# Nanobody variants against a Sulfolobaceae dehydrogenase

Target, a dehydrogenase from Sulfolobaceae (possibly one domain of it): MSSNLDPVQIAKMPFTERNDAIMHAFNLLLNLDDKSKLEAFKGLLTALGTKAKDEEYINWCDSTLRVLSMYPDDVIKAVLSLRMKAVSELPKELQEKDQKMVTQVLNGLDPSIKEKILKEMKS

Starting nanobody, numbered sequentially rather than by an antibody scheme: EVQLVESGGGLVQAGGSLRLFCAASGFTVNSGWMAWLRQAPGKRREWVADINRGGFIDYADSVKDRFTISRDNAKNTVSLQMNSLKPEDTAIYFCARLAFEKDEDDPGVVTLNYYWGQGTQVTVSS

Computed backbone of the complex, before any changes:
């Protein structure tokens, strides 16, 4: 897959630059087949869980959810479904890390974005 | 307390069928994402099938058209009907749940939790 996507380096970027980088990454990732998307998500989450500081992981998740919220509802649902599948295949320690980070992000997210994301995670 | 208990595993000849059950307690099976995963000897855990709150179902390519996930709200179970079984389907099968839960100490906080059963062995002989 593309060797240029480094979520830890993107997570360290200032807010606007980070969001732009994530938008470009989404465009690349959404063009992959489903198997490749799953492996890419697992790789990104593993890198965050093993190499990123908690704040960097939180910043990555906050920016990805903000960018994702700009897409149509069916794209949001598809991406969240793939993310859930990716997390389900990770080692338990990385699942627990993701659980803590995502919980913190969701509770700090702008209410309109949070509601849109939670709607698609629950449906 | 949340618990997931798998059953229905066993030994079956290739071409045969098995039905797995996941009995849930502490939550209702239609309140979130429910899934079956499997882990073959020496392999990583692999997602097999899931059903979301709205009843949308998805399958891994390797089991599509052979396996059927279903949900029985009255019995509070999720099941996996496995037909046309192959030796490569041999694995421990796990039921999993993803849920949003209110924090007991701070009801305004929502926690995203993952739950797993202990698994049930399926062995397909050639």
């Amino acid at each position: 897959m593309s060797s240029n996507l480094d979520p830890v380096q993107i997570a360290k970027m200032p807010f606007t630059e980070r969001n732009d980088a994530i938008m470009h990454a989404f465009n690349l990732l959404l063009n992959l087949d489903d198997k490749s998307k799953l492996e890419a998500f697992k790789g990104l989450l593993t890198a965050l869980g093993t190499k990123a500081k908690d704040e960097e992981y939180i910043n990555w998740c906050d920016s990805t959810l903000r960018v994702l919220s700009m897409y149509p509802d069916d794209v949001i649902k598809a991406v969240l479904s793939l993310r859930m599948k990716a997390v389900s295949e990770l080692p338990k320690e990385l699942q627990e890390k993701d659980q803590k980070m995502v919980t913190q992000v969701l509770n700090g997210l702008d209410p309109s974005i949070k509601e849109k994301i939670l709607k698609e995670m629950k449906s | 307390e949340v618990q997931l208990v798998e059953s229905g595993g066993g030994l079956v000849q290739a071409g045969g069928s098995l039905r797995l059950f996941c009995a849930a307690s502490g939550f209702t099976v239609n309140s979130g994402w429910m899934a079956w995963l499997r882990q073959a000897p020496g392999k990583r855990r692999e997602w097999v099938a899931d059903i979301n709150r709205g009843g949308f179902i998805d399958y891994a390519d390797s089991v599509k058209d052979r396996f059927t996930i279903s949900r029985d709200n009255a019995k509070n179970t999720v099941s996996l009907q496995m037909n046309s079984l192959k030796p490569e389907d041999t694995a421990i099968y796990f039921c999993a749940r993803l849920a949003f839960e209110k924090d007991e100490d701070d009801p305004g906080v929502v926690t995203l939790n993952y739950y797993w059963g202990q698994g049930t062995q399926v062995t397909v002989s050639s």

All structures and effects on binding described here are computed predictions, not laboratory measurements.

## Round 1: Y114L

Following Y114L, the nanobody is predicted to bind the target far less tightly. In the parent sequence, the best design so far, CDR3 residue Tyr114 lies against target Val87 and Gln99 and hydrogen-bonds to target Asp98. Leucine has neither the ring nor the hydroxyl, which probably explains the loss, although the variant cannot be placed reliably on the target. Tyr114 stays.

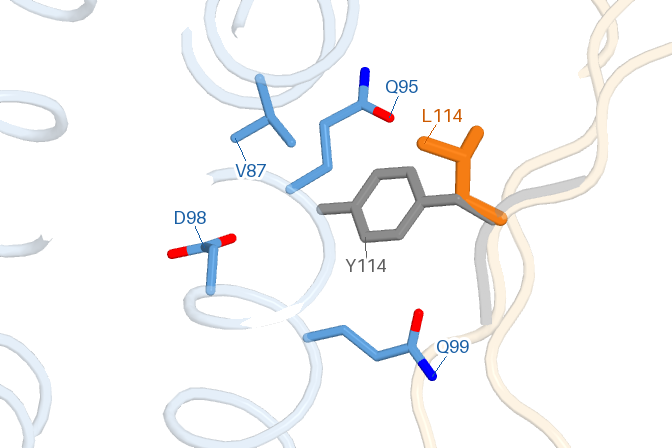
Y114L laid onto the parent's pose, with the old side chain gray, the new one orange, and target Val87, Gln95, Asp98 and Gln99 blue. These views use one predicted model apiece and draw its polar contacts as dashes; a bond that most other predictions lack is treated as absent in the text.

## Round 2: F100R, T111V and N113H

Relative to the parent sequence, F100R, T111V and N113H make the modelled interaction weaker. In the parent's CDR3, Phe100 rests on target Leu106, Leu118 and Met121, Thr111 grazes target Thr103, and Asn113 hydrogen-bonds to target Gln99. A charged arginine seems ill suited to that hydrophobic patch, but with no dependable model of the new contacts, the blame cannot be assigned. None of the mutations is kept.

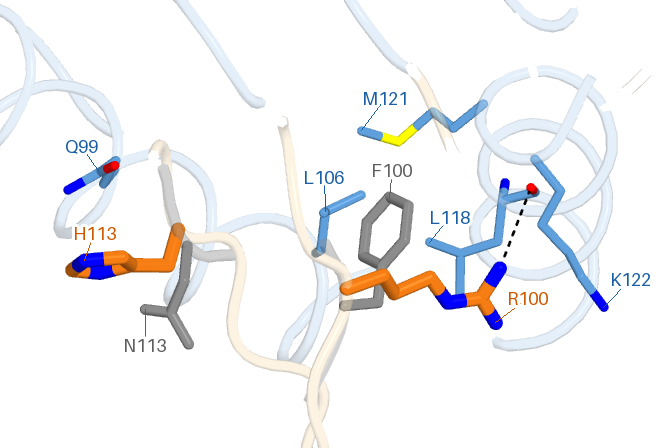
F100R and N113H with target Gln99, Leu106, Leu118, Met121 and Lys122.

## Round 3: W33R, D58S and V110A

Adding W33R, D58S and V110A should make binding much weaker. The parent uses Trp33 in CDR1 to cover target Met84, Asp58 in CDR2 to form a salt bridge with target Lys85, and the Val110 backbone in CDR3 to hydrogen-bond to target Asn107. The variant's placement is uncertain, but removing an acid and adding a base near a lysine could well be costly. The parent is retained.

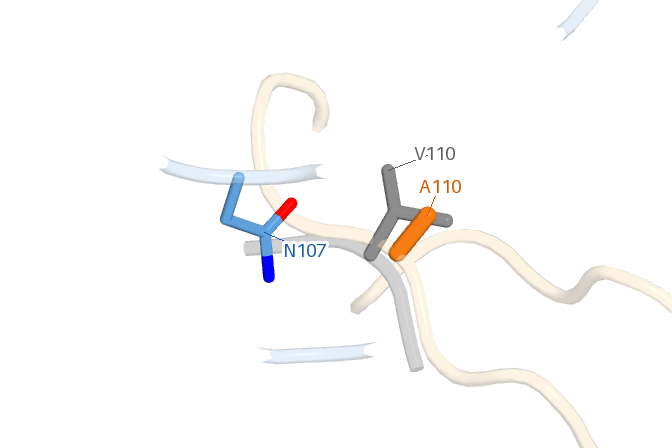
V110A beside target Asn107.

## Round 4: R53N, G108P and Y114F

Predicted binding after R53N, G108P and Y114F is far weaker. In the parent, Arg53 in CDR2 leans on target Lys122, and Gly108 in CDR3 just reaches target Asn107. Phenylalanine at binder position 114 lacks the hydroxyl for bonding to target Asp98, while proline could distort the loop. No trustworthy complex emerges to distinguish these possibilities, and the set is dropped.

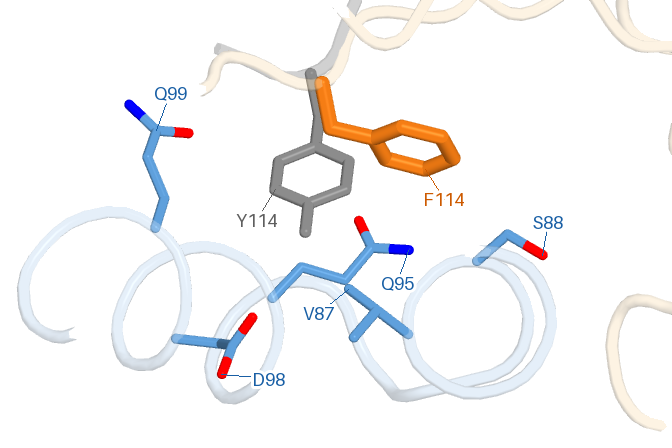
Y114F laid onto the parent's pose, with target Val87, Ser88, Gln95, Asp98 and Gln99.

## Round 5: N52L, G108L and V110Q

With N52L, G108L and V110Q, the nanobody is expected to bind much less tightly. The parent's Asn52, in CDR2, hydrogen-bonds to the backbone of target Ser123, which a leucine side chain cannot do. The other mutations add bulk where CDR3 meets target Asn107. Either effect might matter, but the new contacts cannot be modelled reliably. The parent sequence stands.

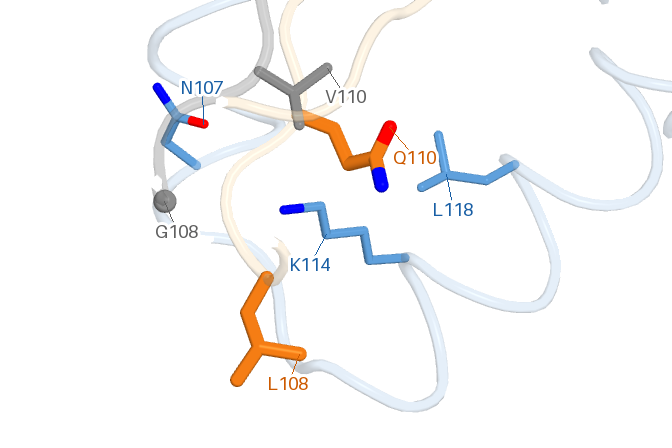
V110Q and G108L with target Asn107, Lys114 and Leu118.

## Round 6: L98M

Compared with the parent sequence, L98M makes the computed interaction far stronger. This CDR3 position touches target Met84 both before and after, so the contacts alone do not explain the gain. The unbranched, more flexible methionine may simply fit the space better. L98M is carried forward.

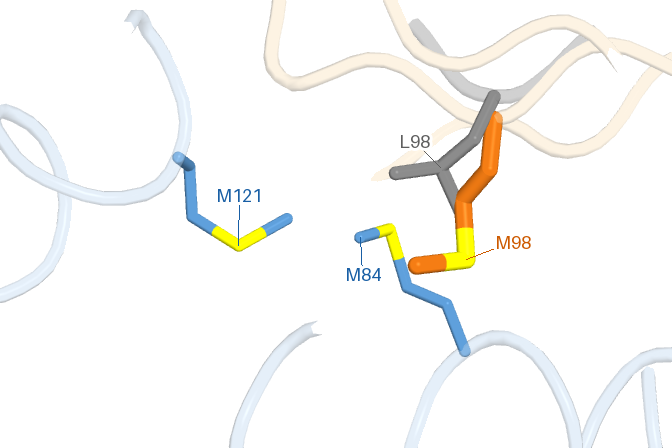
L98M with target Met84 and Met121.

## Round 7: F100V

Introducing F100V should make binding tighter. Valine keeps the phenylalanine's contacts with target Leu118 and Met121 but gives up Leu106, which binder Val110 now covers. Binder Met98 also reaches target Val87 and Ser88, while binder Thr111 eases away from target Thr103. The smaller side chain seems to let CDR3 settle more favorably against the helices. This variant becomes the parent sequence.

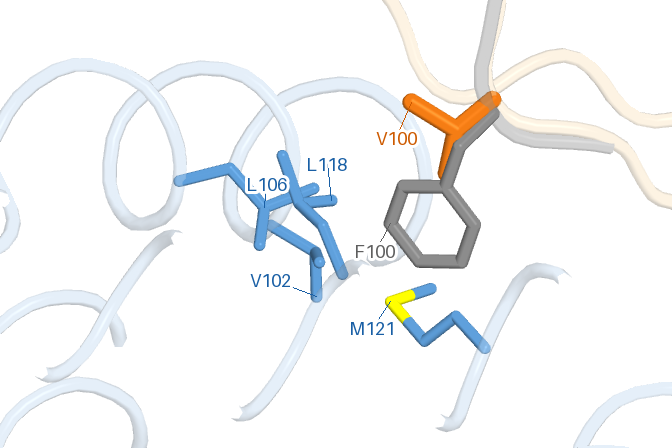
F100V with target Val102, Leu106, Leu118 and Met121.

## Round 8: Y114T

Binding after Y114T is predicted to be much weaker. The binder's tyrosine spans target Val87, Gln95 and Gln99 and hydrogen-bonds to Asp98. Threonine keeps a backbone bond to target Gln99 and adds a side-chain bond there, but loses the packing and the Asp98 bond. Binder Met98 also leaves target Ser88, and binder Asn113 releases Gln99. A small polar residue apparently cannot replace the ring's reach and surface, so Tyr114 remains.

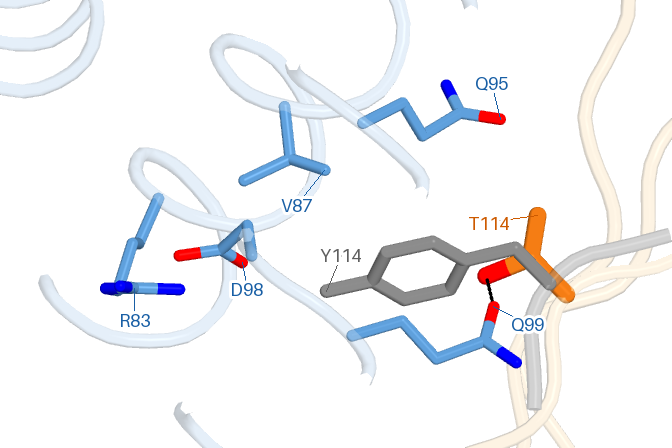
Y114T with target Arg83, Val87, Gln95, Asp98 and Gln99.

## Round 9: L112F

Following L112F, the nanobody should bind about as tightly as the parent sequence. Either CDR3 residue sits against target Val102 and makes a backbone hydrogen bond to target Thr103. Phenylalanine also reaches target Met121, but the backbone bond to target Gln99 goes, as does the bond from framework Trp116 to target Gln95. Gains and losses seem to cancel, and Leu112 stays.

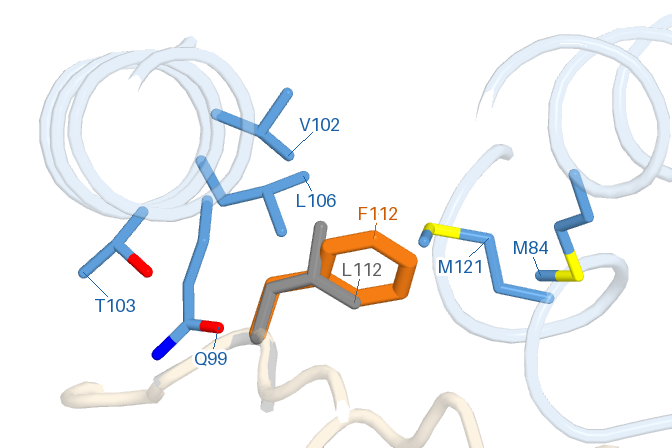
L112F with target Gln99, Val102, Thr103 and Met121 among its neighbors.

## Round 10: W33Q

Against the parent sequence, W33Q makes the predicted interaction weaker. The binder's tryptophan lies across target Met84 and Ser88, whereas glutamine only brushes Met84. Binder Met98 also loses target Ser88, and binder Tyr114 loses its backbone bond to target Gln99. The broad indole probably helps seat CDR3 as well as covering the helix, and it is retained.

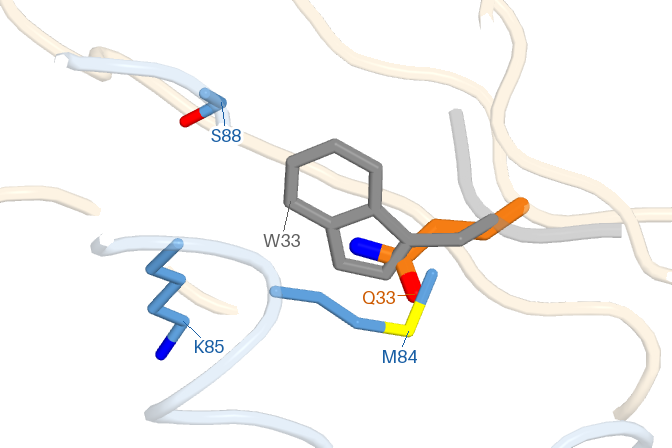
W33Q with target Met84, Lys85 and Ser88.

## Round 11: V100I, T111N and Y114G

Adding V100I, T111N and Y114G should weaken binding greatly. Binder Ile100 keeps target Leu118 and Met121 and adds Lys122, and binder position 111 still only skims target Thr103. Gly114 retains just the backbone bond to target Gln99, and its neighbors Leu112 and Asn113 lose their bonds to that glutamine. Given the single mutations at 114, the missing tyrosine is the likeliest cause, though it is not isolated here. Nothing is carried forward.

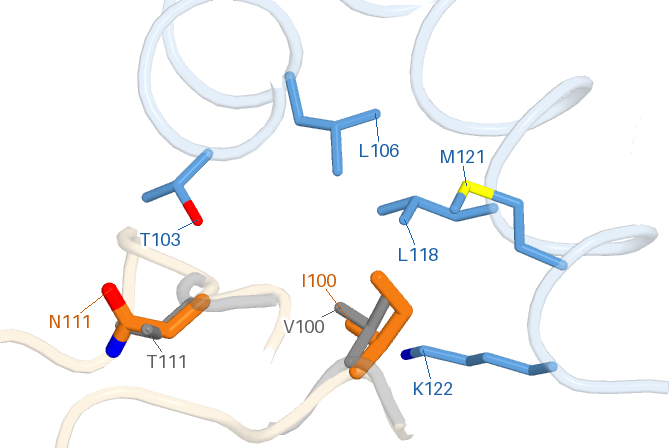
V100I and T111N with target Thr103, Leu106, Leu118, Met121 and Lys122.

## Round 12: V109D

Modelled binding after V109D is about the same. Aspartate at this CDR3 position makes fuller contact with target Asn107 than valine does, and binder Val110 picks up target Leu118. The new charge forms no salt bridge, and the extra contact brings no evident benefit. The parent keeps Val109.

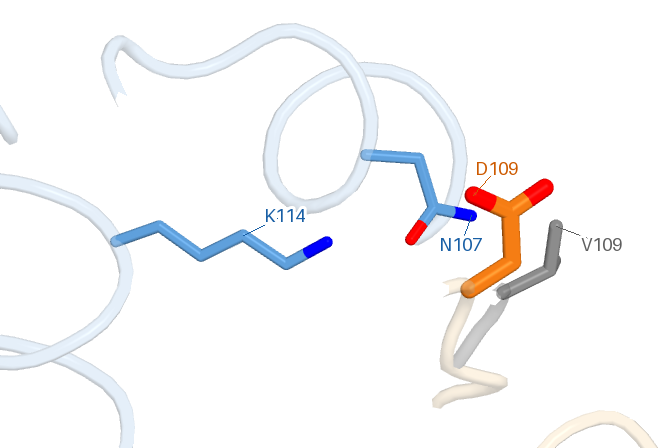
V109D with target Asn107 and Lys114.

## Round 13: D50I, V100F and V110L

After D50I, V100F and V110L, the nanobody is predicted to bind far less tightly. Position 50 in CDR2 trades a glancing contact with target Lys85 for packing against Met84. Binder Phe100 reaches target Leu106 and Lys122 in addition to Leu118 and Met121, while binder Leu110 loses Leu106 but keeps its backbone bond to Asn107.

Elsewhere, binder Trp33 shifts from target Ser88 to Ser81, framework Trp47 loses its packing against target Glu89, and binder Tyr114 loses its backbone bond to target Gln99. The combined bulk may push the nanobody out of register. The set is discarded.

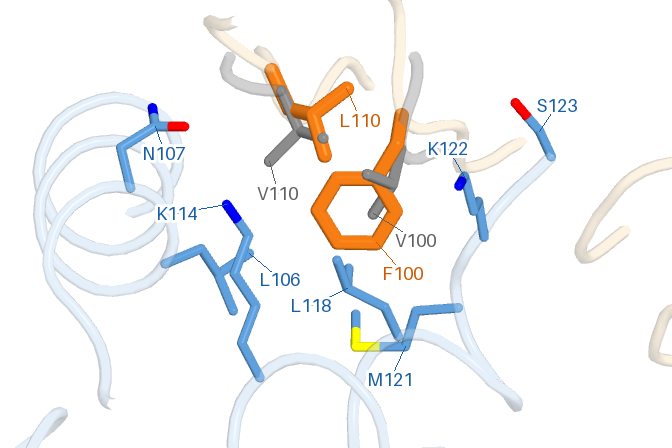
V100F and V110L with target residues including Leu106, Asn107, Leu118, Met121 and Lys122.

## Round 14: L112V

Relative to the parent sequence, L112V leaves the computed interaction essentially unchanged. Valine preserves the contact with target Val102 and the backbone bond to target Thr103, which may be all this position needs. Binder positions 112 and 113 lose their bonds to target Gln99, binder Trp116 its bond to target Gln95, and binder Val100 its contact with target Leu118, at no apparent cost. Leu112 is kept.

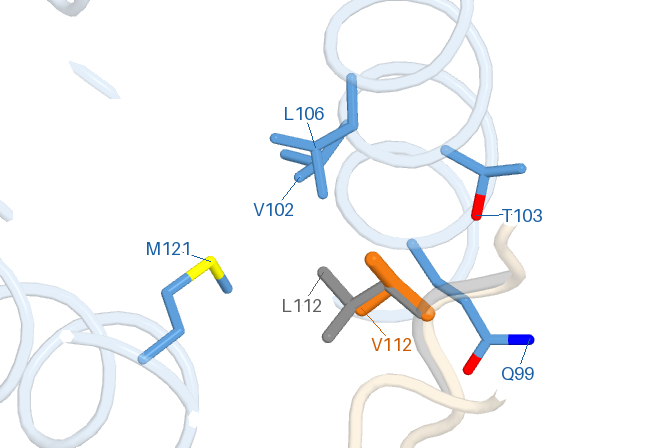
L112V with target Gln99, Val102, Thr103, Leu106 and Met121.

## Round 15: F56D, M98H and G108D

Together, F56D, M98H and G108D should make binding tighter. In CDR2, Phe56 has no lasting partner, whereas Asp56 forms a salt bridge with target Lys77. Binder His98 keeps target Met84 and Val87 but loses Ser88. Binder Asp108 makes a backbone hydrogen bond to target Lys114, which glycine scarcely reaches.

Binder Val100 also gains target Lys122, while the bonds from binder Leu112 and Asn113 to target Gln99 and from binder Trp116 to target Gln95 disappear. Acidic residues plausibly suit this lysine-rich surface, but no mutation can be credited individually. All three enter the parent sequence.

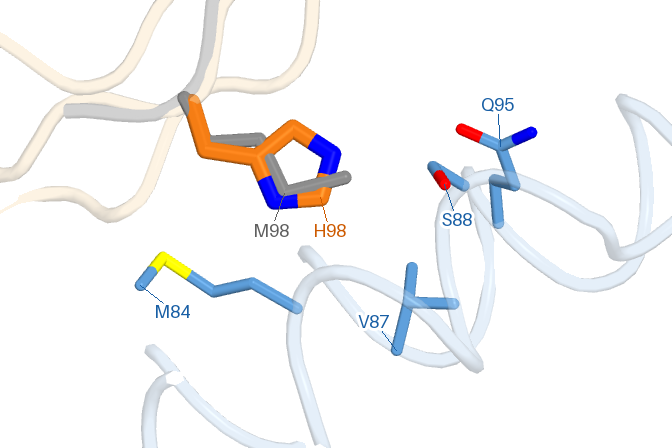
M98H with target Met84, Val87, Ser88 and Gln95.

## Round 16: N113K

Binding after N113K is expected to be much the same. Like the parent's asparagine, lysine makes only marginal contact with target Gln99, so there is probably little to lose. Framework Arg44 moves away from the like charge of target Lys42, and binder Arg53 loses contact with target Lys122. Asn113 stays.

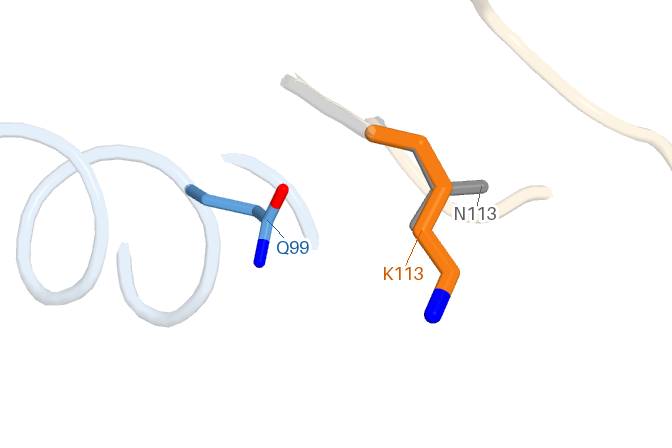
N113K beside target Gln99.

## Round 17: R53T

Following R53T, the nanobody is predicted to bind about as tightly as the parent sequence. The binder's arginine lies along target Lys122 and Ser123, while threonine hydrogen-bonds to the Lys122 backbone. This looks like an even exchange at the end of the target chain, and the mutation is not adopted.

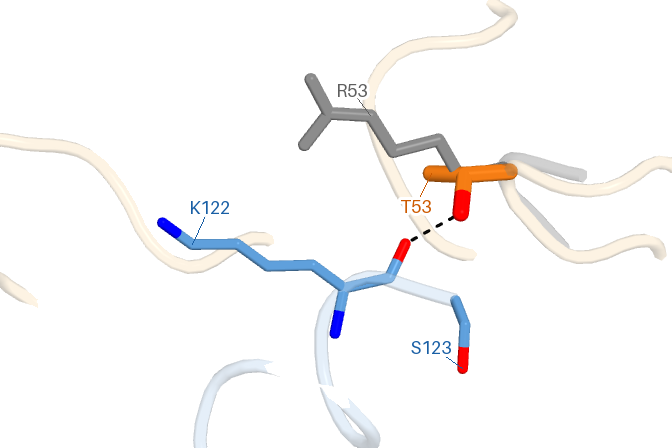
R53T with target Lys122 and Ser123.

## Round 18: R53Q, D108E and T111N

Compared with the parent sequence, R53Q, D108E and T111N make the modelled interaction neither appreciably stronger nor weaker. Binder Gln53 keeps target Lys122 but not Ser123, binder Glu108 preserves the backbone bond to target Lys114, and binder Asn111 stays at the fringe of target Thr103. Binder Val110 gains contact with target Lys114, and binder Lys102 no longer sits near the like charge of target Lys122. These adjustments appear minor, and the parent is retained.

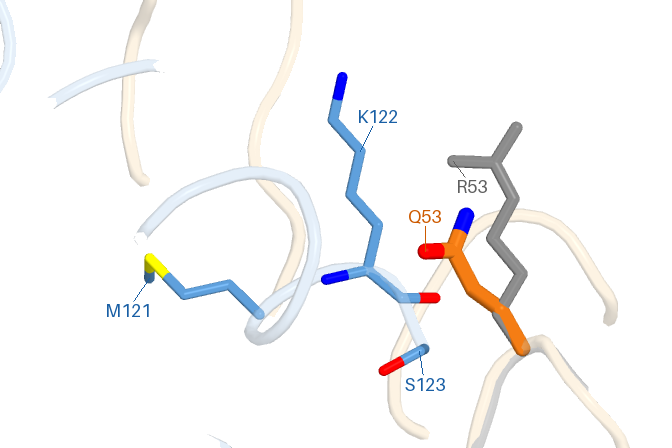
R53Q with target Met121, Lys122 and Ser123.

## The design with F56D, L98H, F100V and G108D

The best design overall comes from round 15 and is predicted to bind far more tightly than the start: EVQLVESGGGLVQAGGSLRLFCAASGFTVNSGWMAWLRQAPGKRREWVADINRGGDIDYADSVKDRFTISRDNAKNTVSLQMNSLKPEDTAIYFCARHAVEKDEDDPDVVTLNYYWGQGTQVTVSS

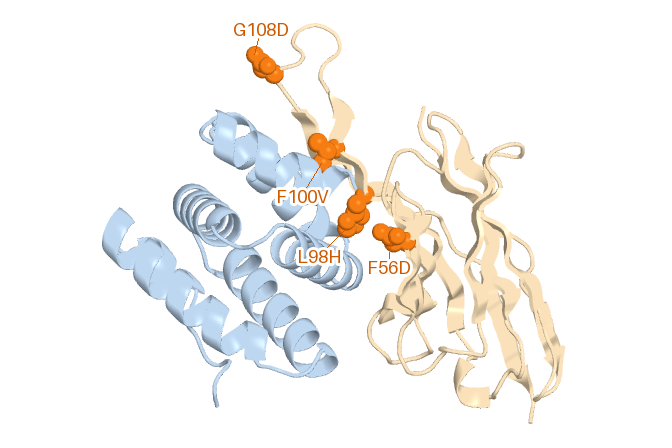
The whole final complex, with the target pale blue, the binder pale orange, and side chains that differ from the start as orange spheres.

## What this target wants from a binder

The predictions most clearly favor tyrosine at binder position 114, with its ring against target Val87, Gln95 and Gln99 and a hydrogen bond to Asp98. Every variant lacking it fares far worse. They also favor binder Trp33 over target Met84 and Ser88. Nearby, at binder position 98, methionine does much better than leucine, and histidine works alongside Asp56 and Asp108.

On the hydrophobic patch around target Met121, a compact valine at binder position 100 is preferred to phenylalanine, while position 112 accepts leucine, valine or phenylalanine. The best design also pairs binder Asp56 and Asp58 with target Lys77 and Lys85 and places binder Asp108 by target Lys114, though none of these acids is tested alone. Binder positions 53, 109 and 113 tolerate the single mutations tried.

The predictions argue against shrinking the binder's Tyr114 or Trp33. Less certainly, because the evidence comes from combined mutations, they also disfavor arginine at binder positions 33 and 100, loss of the Asp58 salt bridge, and added bulk at several interface positions at once.